Interviewer: The binder covers a patch of strands and loops on a single-stranded DNA-binding protein from Nocardioides, with exposed aromatics among many arginines.

The target, possibly one domain of the protein, is: MSTEDETPETANTVQLRGRLAADPQERVLPSGDRLWTCRLIVPRAEIRMLASGRKGPSVDVIELAGWTSKVRRSMGSWHADDVVGVEGALRRRFYRTGGSVGSRMEVEVTTARVLRRAATG

The starting design, a helical minibinder and our first reference, is: SKEEEERIFQLELADQIAQAVKQFKREGLSLEEGLEMAKEALKMILKEFGLEENKEFEKENEKAIKEYFKTGDFEKFRKKIRKLVKKYFKNR

Computed backbone of the complex, before any changes:
């Protein structure tokens, strides 16, 4: 009964498609592990009017993190303006800043692919 | 249902707490630094969920973090945190 009645542990999946703002960056952590990060520019399907009457944002800028060797190899091949597709989970990353602790949201990427390479030239 | 909503609330809260600690460990923080970061992260997470700090939960959470840093067994840690969240926090 328990094996047939699977209950998901959580519902936390993200699928995104967008353009890279810059080349991804590699960081070597104190553990010796490698982490790749970059920012993905995702256009919004609709631009909403704010209460003030001004247009709302046209894009979302999403931080991506690549921890596994598979994802790091993919991200290491990416360049600014490439169009990529990713799947992953939304994560809060905590960090120290000026003697306190801050946080930001990011996507921990589980799958990634290049959809279109930027033209060189 | 209200029962399913409470379950989801507790699962989401537990996941945020556990995932923060996982990232501290995978980034190579020492146990002492990880415990300090976890204390601050917990305060922020509870505030966002509209919950008050709970000293008994903090003590139990600290014990669970120590065990996780020792064993590296995230699934045991995640399950422990879910149990603690269910015991100490309700969506009311």
């Amino acid at each position: 009964m328990s094996t047939e009645d699977e209950t998901p542990e959580t519902a936390n999946t993200v699928q995104l498609r967008g353009r890279l703002a810059a080349d991804p960056q590699e960081r070597v952590l104190p553990s010796g592990d490698r982490l790749w990060t970059c920012r993905l520019i995702v256009p919004r399907a609709e631009i909403r009017m704010l209460a003030s009457g001004r247009k709302g944002p046209s894009v979302d800028v999403i931080e991506l993190a690549g921890w596994t060797s598979k994802v790091r190899r993919s991200m290491g091949s990416w360049h600014a303006d490439d169009v990529v597709g990713v799947e992953g989970a939304l994560r809060r990353r905590f960090y120290r800043t000026g003697g306190s602790v801050g946080s930001r949201m990011e996507v921990e990427v589980t799958t990634a692919r290049v959809l279109r390479r930027a033209a060189t030239g | 249902s209200k029962e399913e909503e409470e379950r989801i609330f507790q699962l989401e809260l537990a996941d945020q707490i556990a995932q923060a600690v996982k990232q501290f460990k995978r980034e190579g923080l020492s146990l002492e630094e990880g415990l300090e970061m976890a204390k601050e992260a917990l305060k922020m997470i509870l505030k966002e969920f509209g919950l008050e700090e709970n000293k008994e939960f903090e003590k139990e959470n600290e014990k669970a973090i120590k065990e996780y840093f020792k064993t590296g067994d995230f699934e045991k840690f995640r399950k422990k945190i879910r149990k603690l969240v269910k015991k100490y926090f309700k969506n009311r």

Designer: Every structure and binding effect here comes from prediction, not from laboratory measurement.

Interviewer: The first mutant has Q16Y and Q23R. The binder's Gln16 grazes the target's Arg92, and Gln23 grazes Arg92 and Arg93. Is it predicted to improve on the reference?

Designer: No, a step backward. Tyr16 still only grazes. Arg23 meets the target's Trp67 and forms a salt bridge with Glu106, but lies near its Arg27 and Arg93, so repulsion may offset the gain.

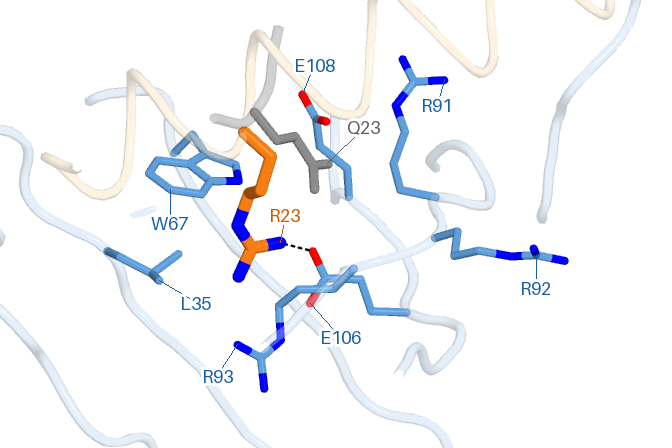
Q23R near the target's Trp67, Arg93 and Glu106, with the old side chain gray, the new one orange and target residues blue. Throughout, dashed lines are the polar contacts of just the one model drawn; a bond that most other predictions lack is treated as absent in the text.

Interviewer: Do Q23R and R26Q make a better binder? Arg26 touches the target's Trp67, hydrogen-bonds to Ser31 and pairs with Glu108.

Designer: In the model, yes, and this becomes the reference. Arg23 sits as before, while Gln26 hydrogen-bonds with the target's Ser31, backbone to backbone, and with Asp33. The binder's Glu27 gains a salt bridge to the target's Arg27. Perhaps this positive surface accommodates one binder arginine here better than two.

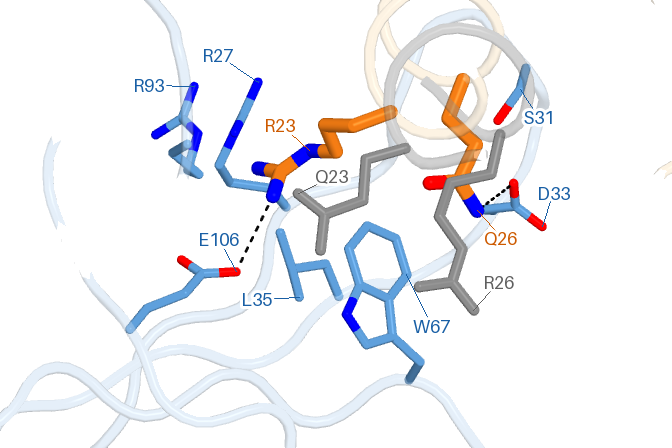
R26Q and Q23R with the target's Ser31, Asp33, Trp67 and Glu106.

Interviewer: Would swapping in R7G and M37V improve our hit? Arg7 brushes the target's Pro8 and Glu9; Met37 lies along its Phe94, Tyr95, Arg96 and Val101.

Designer: No, a large predicted setback, with no reliable placement of the binder. Valine may lack methionine's reach, and glycine may loosen the first helix.

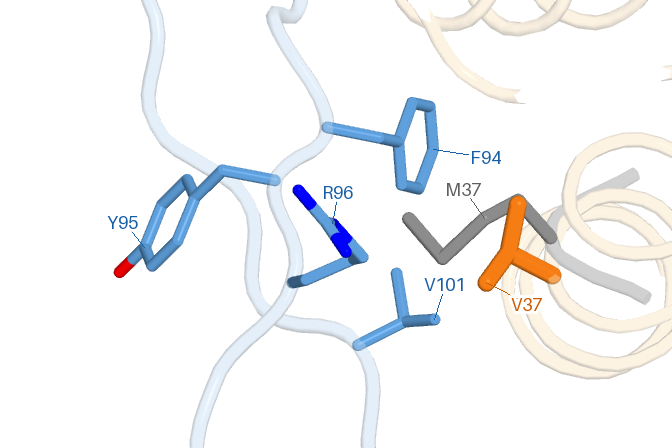
M37V beside the target's Phe94, Tyr95, Arg96 and Val101.

Interviewer: What is your verdict on L11I with E12L? Leu11 touches the target's Pro8, and Glu12 its Ala11.

Designer: Very unfavourable; predicted binding drops sharply. Ile11 only skims the target's Glu9, and Leu12 finds no lasting contact. Farther off, Gln26 loses hydrogen bonds and Asp15 its salt bridge to the target's Arg91, suggesting the whole helix sits less well.

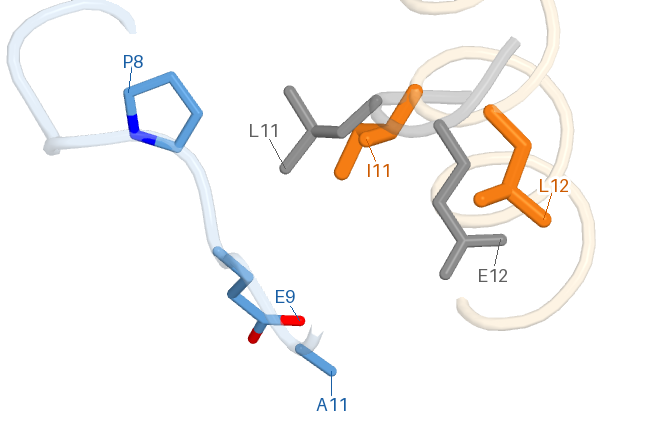
L11I and E12L near the target's Pro8, Glu9 and Ala11.

Interviewer: Can E12R with R23K be regarded as beneficial? Glu12 touches the target's Ala11, and Arg23 its Trp67, Arg93 and Glu106.

Designer: No, they are predicted to be highly detrimental, and the model cannot settle on a complex. Lysine lacks arginine's flat end for lying against rings, while Arg12 adds positive charge. Either could matter.

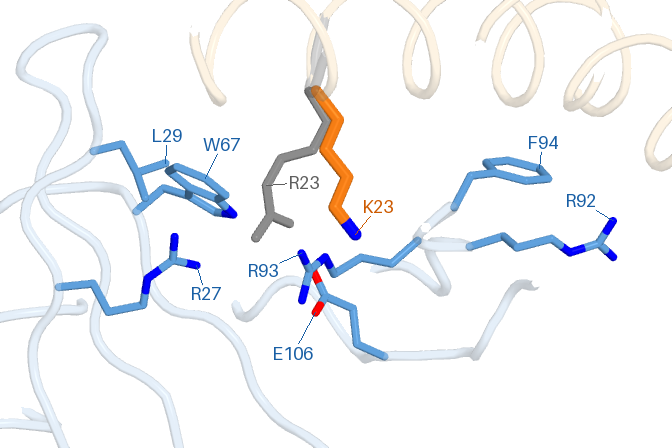
R23K laid onto the earlier pose, near the target's Trp67, Arg93 and Glu106.

Interviewer: Is the mutant with I45L and E48D stronger or weaker? Ile45 touches the target's Phe94, and Glu48 rests against its Arg92.

Designer: Stronger, by prediction, so both carry forward. Leu45 keeps the Phe94 contact, and Asp48 forms a salt bridge with Arg92. The shorter acid may place its charge better, or leucine may suit the helix.

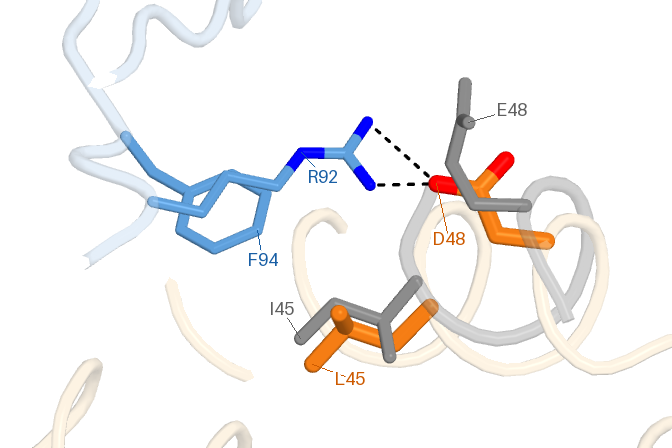
I45L and E48D against the target's Phe94 and Arg92.

Interviewer: Are G28W and A41V predicted to be an improvement? Gly28, in a loop, brushes the target's Pro30, and Ala41 touches its Phe94.

Designer: No, a long step backward. Trp28 finds no stable partner. Val41 still touches Phe94, but the binder's Met37 no longer does. Valine may crowd the ring, or the loop may need glycine's flexibility.

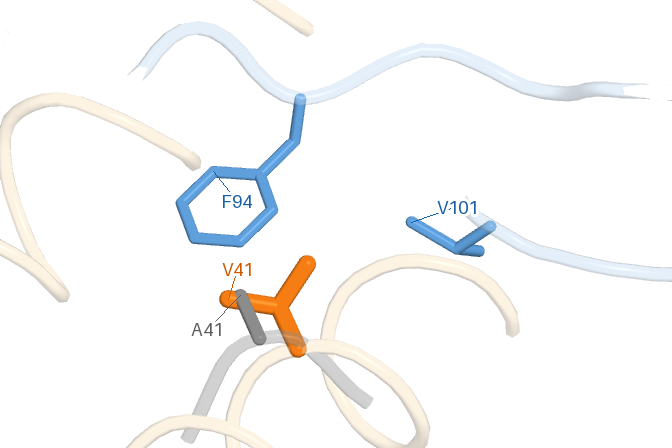
A41V by the target's Phe94 and Val101.

Interviewer: Do D15W and M37D make it a better binder? Asp15 pairs with the target's Arg91, and Met37 covers its Phe94, Tyr95 and Val101.

Designer: No, a worse one in the model, and the binder moves. Trp15 reaches the target's Thr7 and Pro8. Asp37 pairs with its Arg96 but leaves both aromatics, so the new salt bridge may not repay the lost contacts.

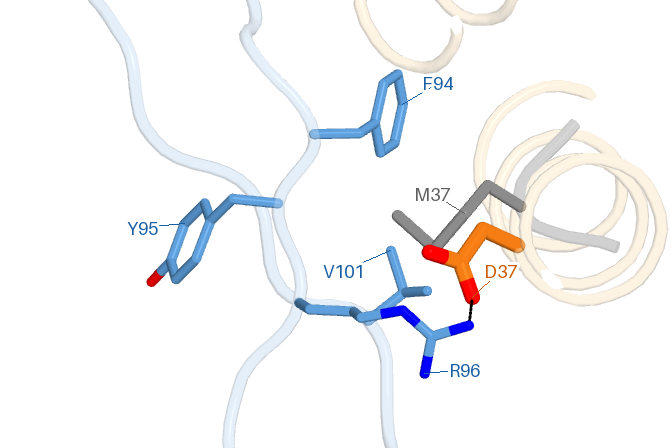
M37D among the target's Phe94, Tyr95, Arg96 and Val101.

Interviewer: Would Q26I with L45Q improve our hit? Gln26 hydrogen-bonds to the target's Ser31 and Asp33 and touches Trp67; Leu45 touches its Phe94.

Designer: No, a major predicted setback. Ile26 keeps only Trp67, and the binder's Glu27 loses the target's Arg27 and Leu29. Gln45 stays against Phe94. Both probably mismatch their surroundings: hydrophobic among polar groups, and polar against a ring.

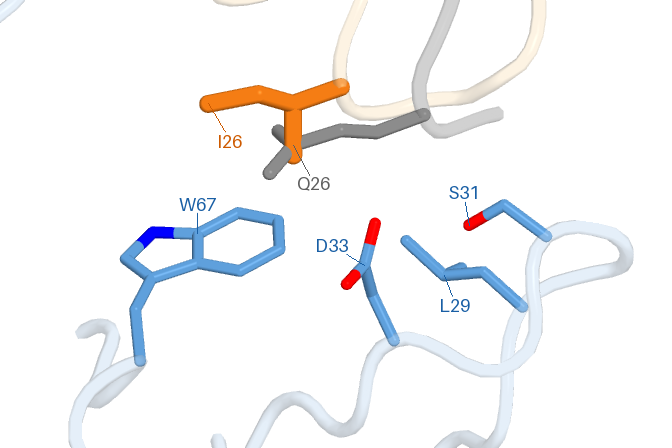
Q26I near the target's Ser31, Asp33 and Trp67.

Interviewer: Your verdict on L11M with E40R? Leu11 touches the target's Pro8, and Glu40 its Val101.

Designer: Predicted binding falls steeply, and no dependable pose emerges. Turning an acid into arginine near so many target arginines is a plausible cause, but no contacts are available to check it.

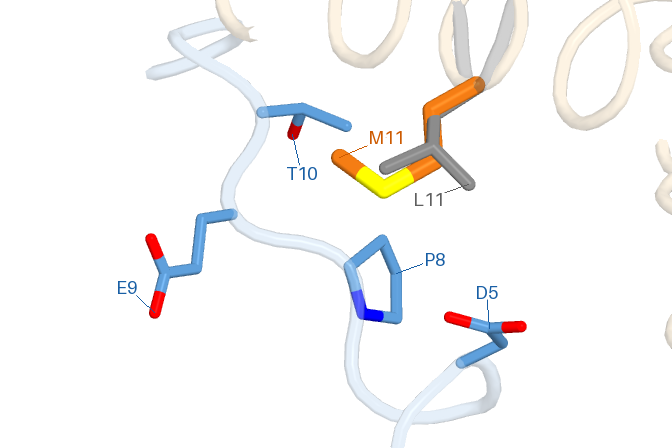
L11M laid onto the earlier pose, near the target's Pro8, Glu9 and Thr10.

Interviewer: Are Q16Y and N91R beneficial? Gln16 grazes the target's Arg92, and the binder's Asn91 has no regular contact.

Designer: Yes, the model says so, and this is the new reference. Tyr16 now lies against the target's Arg91, Arg92 and Met105, although Asp15 loses its salt bridge. The binder's new Arg91 holds nothing, so the ring is the likelier contributor. It only grazed in the first mutant, so its surroundings seem to matter.

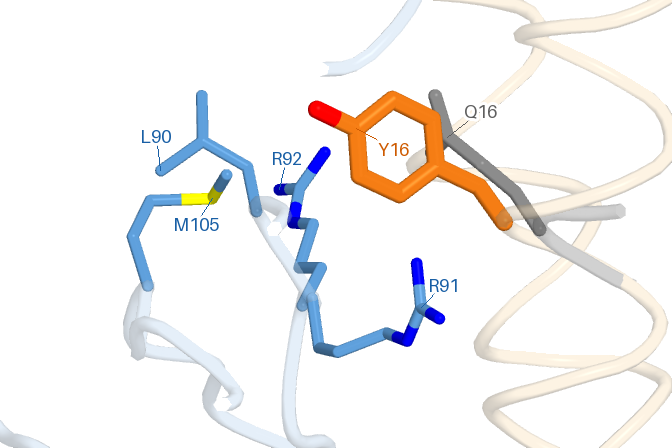
Q16Y with the target's Arg91, Arg92 and Met105.

Interviewer: Stronger or weaker with Q26R and E58F? Gln26 engages the target's Ser31, Asp33 and Trp67, while Glu58 is off the interface.

Designer: Predicted weaker. Arg26 pairs with Asp33 and keeps Trp67 but gives up Ser31, which may be the cost. Phe58 stays out of contact.

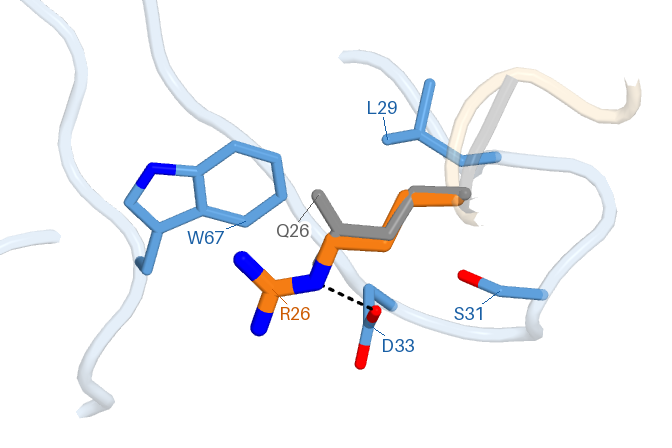
Q26R beside the target's Ser31, Asp33 and Trp67.

Interviewer: Should we expect an improvement from I8L and L11I? Ile8 touches the target's Ala11, and Leu11 its Pro8.

Designer: No, they are predicted to be roughly equal to the reference, which stays. Leu8 keeps Ala11, and Ile11 moves to the target's Glu9 and Thr10. This edge seems tolerant of similar side chains, which casts suspicion on E12L in the earlier pairing.

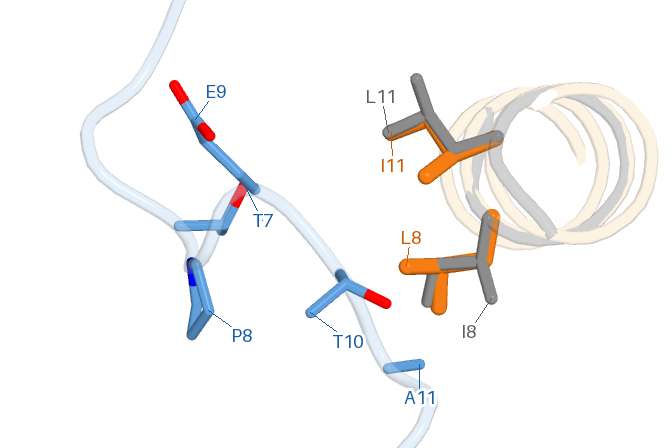
L11I and I8L along the target's Pro8, Glu9, Thr10 and Ala11.

Interviewer: Do I8R and Q26F give a better binder? Ile8 touches the target's Ala11, and Gln26 hydrogen-bonds to its Ser31 and Asp33.

Designer: No, a worse one is predicted. Arg8 loses contact. Phe26 spreads over the target's Leu29, Asp33, Leu35 and Trp67 without hydrogen bonds, and the binder's Glu27 loses Leu29. Broader packing apparently fails to cover those losses.

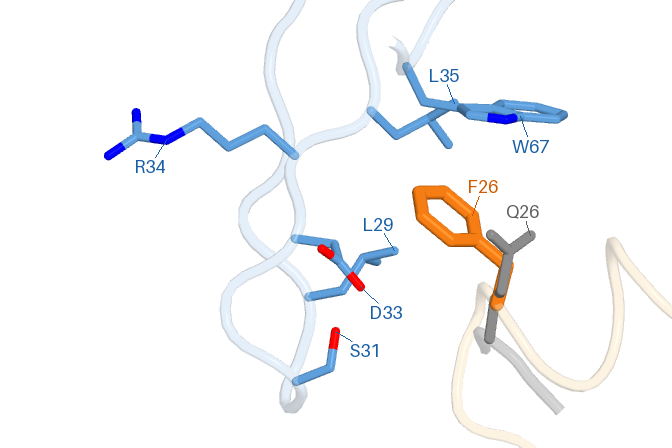
Q26F among the target's Leu29, Asp33, Leu35 and Trp67.

Interviewer: Would Y16L with E40M improve our hit? Tyr16 lies against the target's Arg91, Arg92 and Met105, and Glu40 against its Val101.

Designer: No, a severe setback in the prediction. The binder repositions, with Leu16 at the target's Ser100 and Val101, and Met40 at its Arg92 and Phe94. Arg23 loses its salt bridge. The tyrosine may help hold the binder in register.

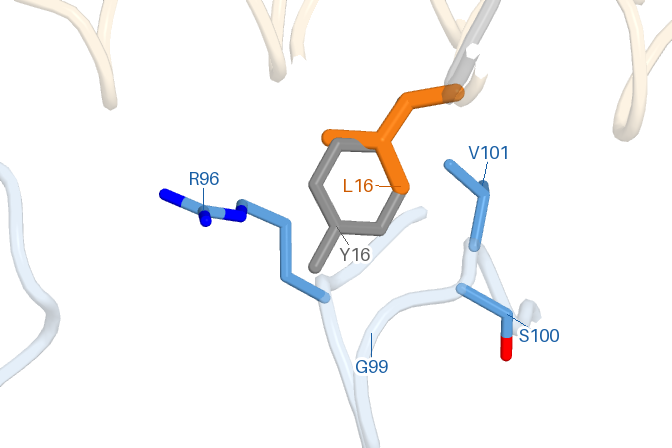
Y16L with the old binder laid onto the new pose, near the target's Ser100 and Val101.

Interviewer: What verdict for R23Q with Q26R? Arg23 pairs with the target's Glu106, and Gln26 holds its Ser31 and Asp33.

Designer: Strongly unfavourable for predicted binding. These are the starting residues, and the binder shifts. Arg26 regains the target's Glu108, but Gln23 loses contact, Tyr16 leaves the target's Arg91, and Glu27 leaves its Arg27 and Leu29. Arginine appears more useful at 23 than at 26.

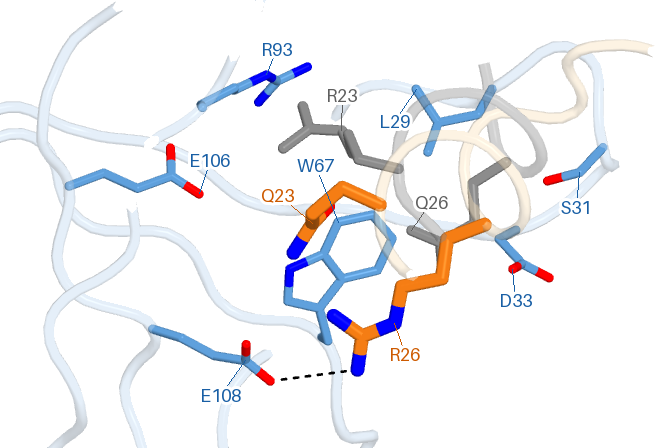
Q26R and R23Q near the target's Ser31, Trp67, Glu106 and Glu108.

Interviewer: Can Y16L with R82F be called beneficial? Tyr16 covers the target's Arg91, Arg92 and Met105, and Arg82 pairs with its Asp5.

Designer: No, they are predicted to be very detrimental. Leu16 merely brushes Arg92, and Phe82 has no partner. Both Leu16 mutants fare badly, suggesting a need for the broad ring, though the lost salt bridge may contribute.

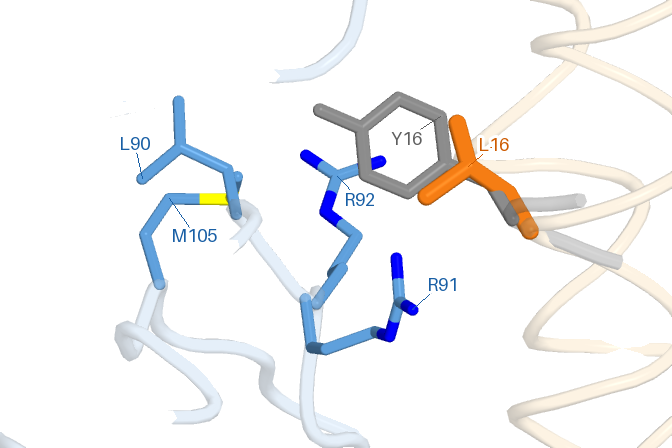
Y16L by the target's Arg91, Arg92 and Met105.

Interviewer: Is Q26R with E40Y stronger or weaker? Gln26 bonds to the target's Ser31 and Asp33, and Glu40 touches its Val101.

Designer: Weaker, as modelled. Tyr40 keeps Val101. Arg26 pairs with Asp33 and still hydrogen-bonds to Ser31, though no longer backbone to backbone. The binder's Asp15 regains the target's Arg91, but Glu27 loses its Arg93. The added positive charge may be unwelcome.

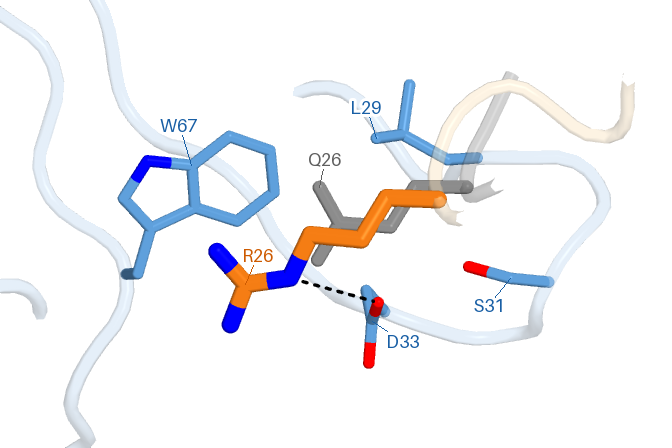
Q26R with the target's Leu29, Ser31, Asp33 and Trp67.

Interviewer: Which design is best overall?

Designer: The one with Q16Y, Q23R, R26Q, I45L, E48D and N91R. It is predicted to bind far better than the start, with a confidently modelled interface.

Its sequence is: SKEEEERIFQLELADYIAQAVKRFKQEGLSLEEGLEMAKEALKMLLKDFGLEENKEFEKENEKAIKEYFKTGDFEKFRKKIRKLVKKYFKRR

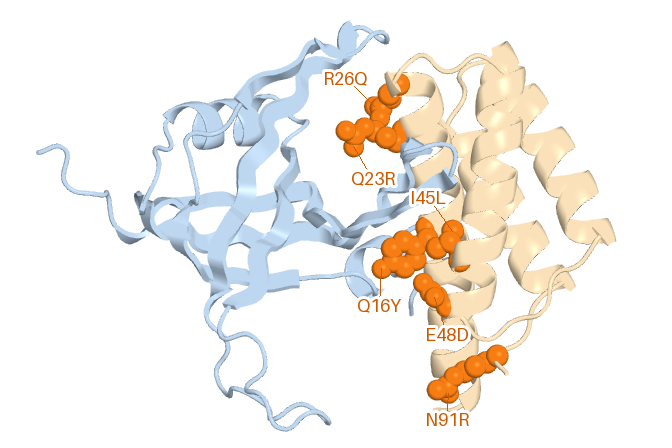
The final complex, with the target pale blue, the binder pale orange and the changed side chains as orange spheres.

Interviewer: What does this target want from a binder?

Designer: Changes came in pairs, so single-position lessons are inferences. The predictions favor a hydrophobic cradle for the target's Phe94, built from the binder's Ala20, Phe24, Met37, Ala41, Met44 and Leu45, with 37 long and 41 small. They favor an aromatic at 16 against the target's Arg91, Arg92 and Met105, arginine at 23 for its Trp67 and Glu106, and glutamine at 26 for its Ser31 and Asp33.

Around these, the binder's Glu27 and Asp48 pair with target arginines and Arg82 with the target's Asp5, while positions 8 and 11 accept leucine or isoleucine. The predictions argue against arginine or hydrophobic residues at 26, leucine at 16, polar residues in the cradle, and replacing Glu12 or Glu40.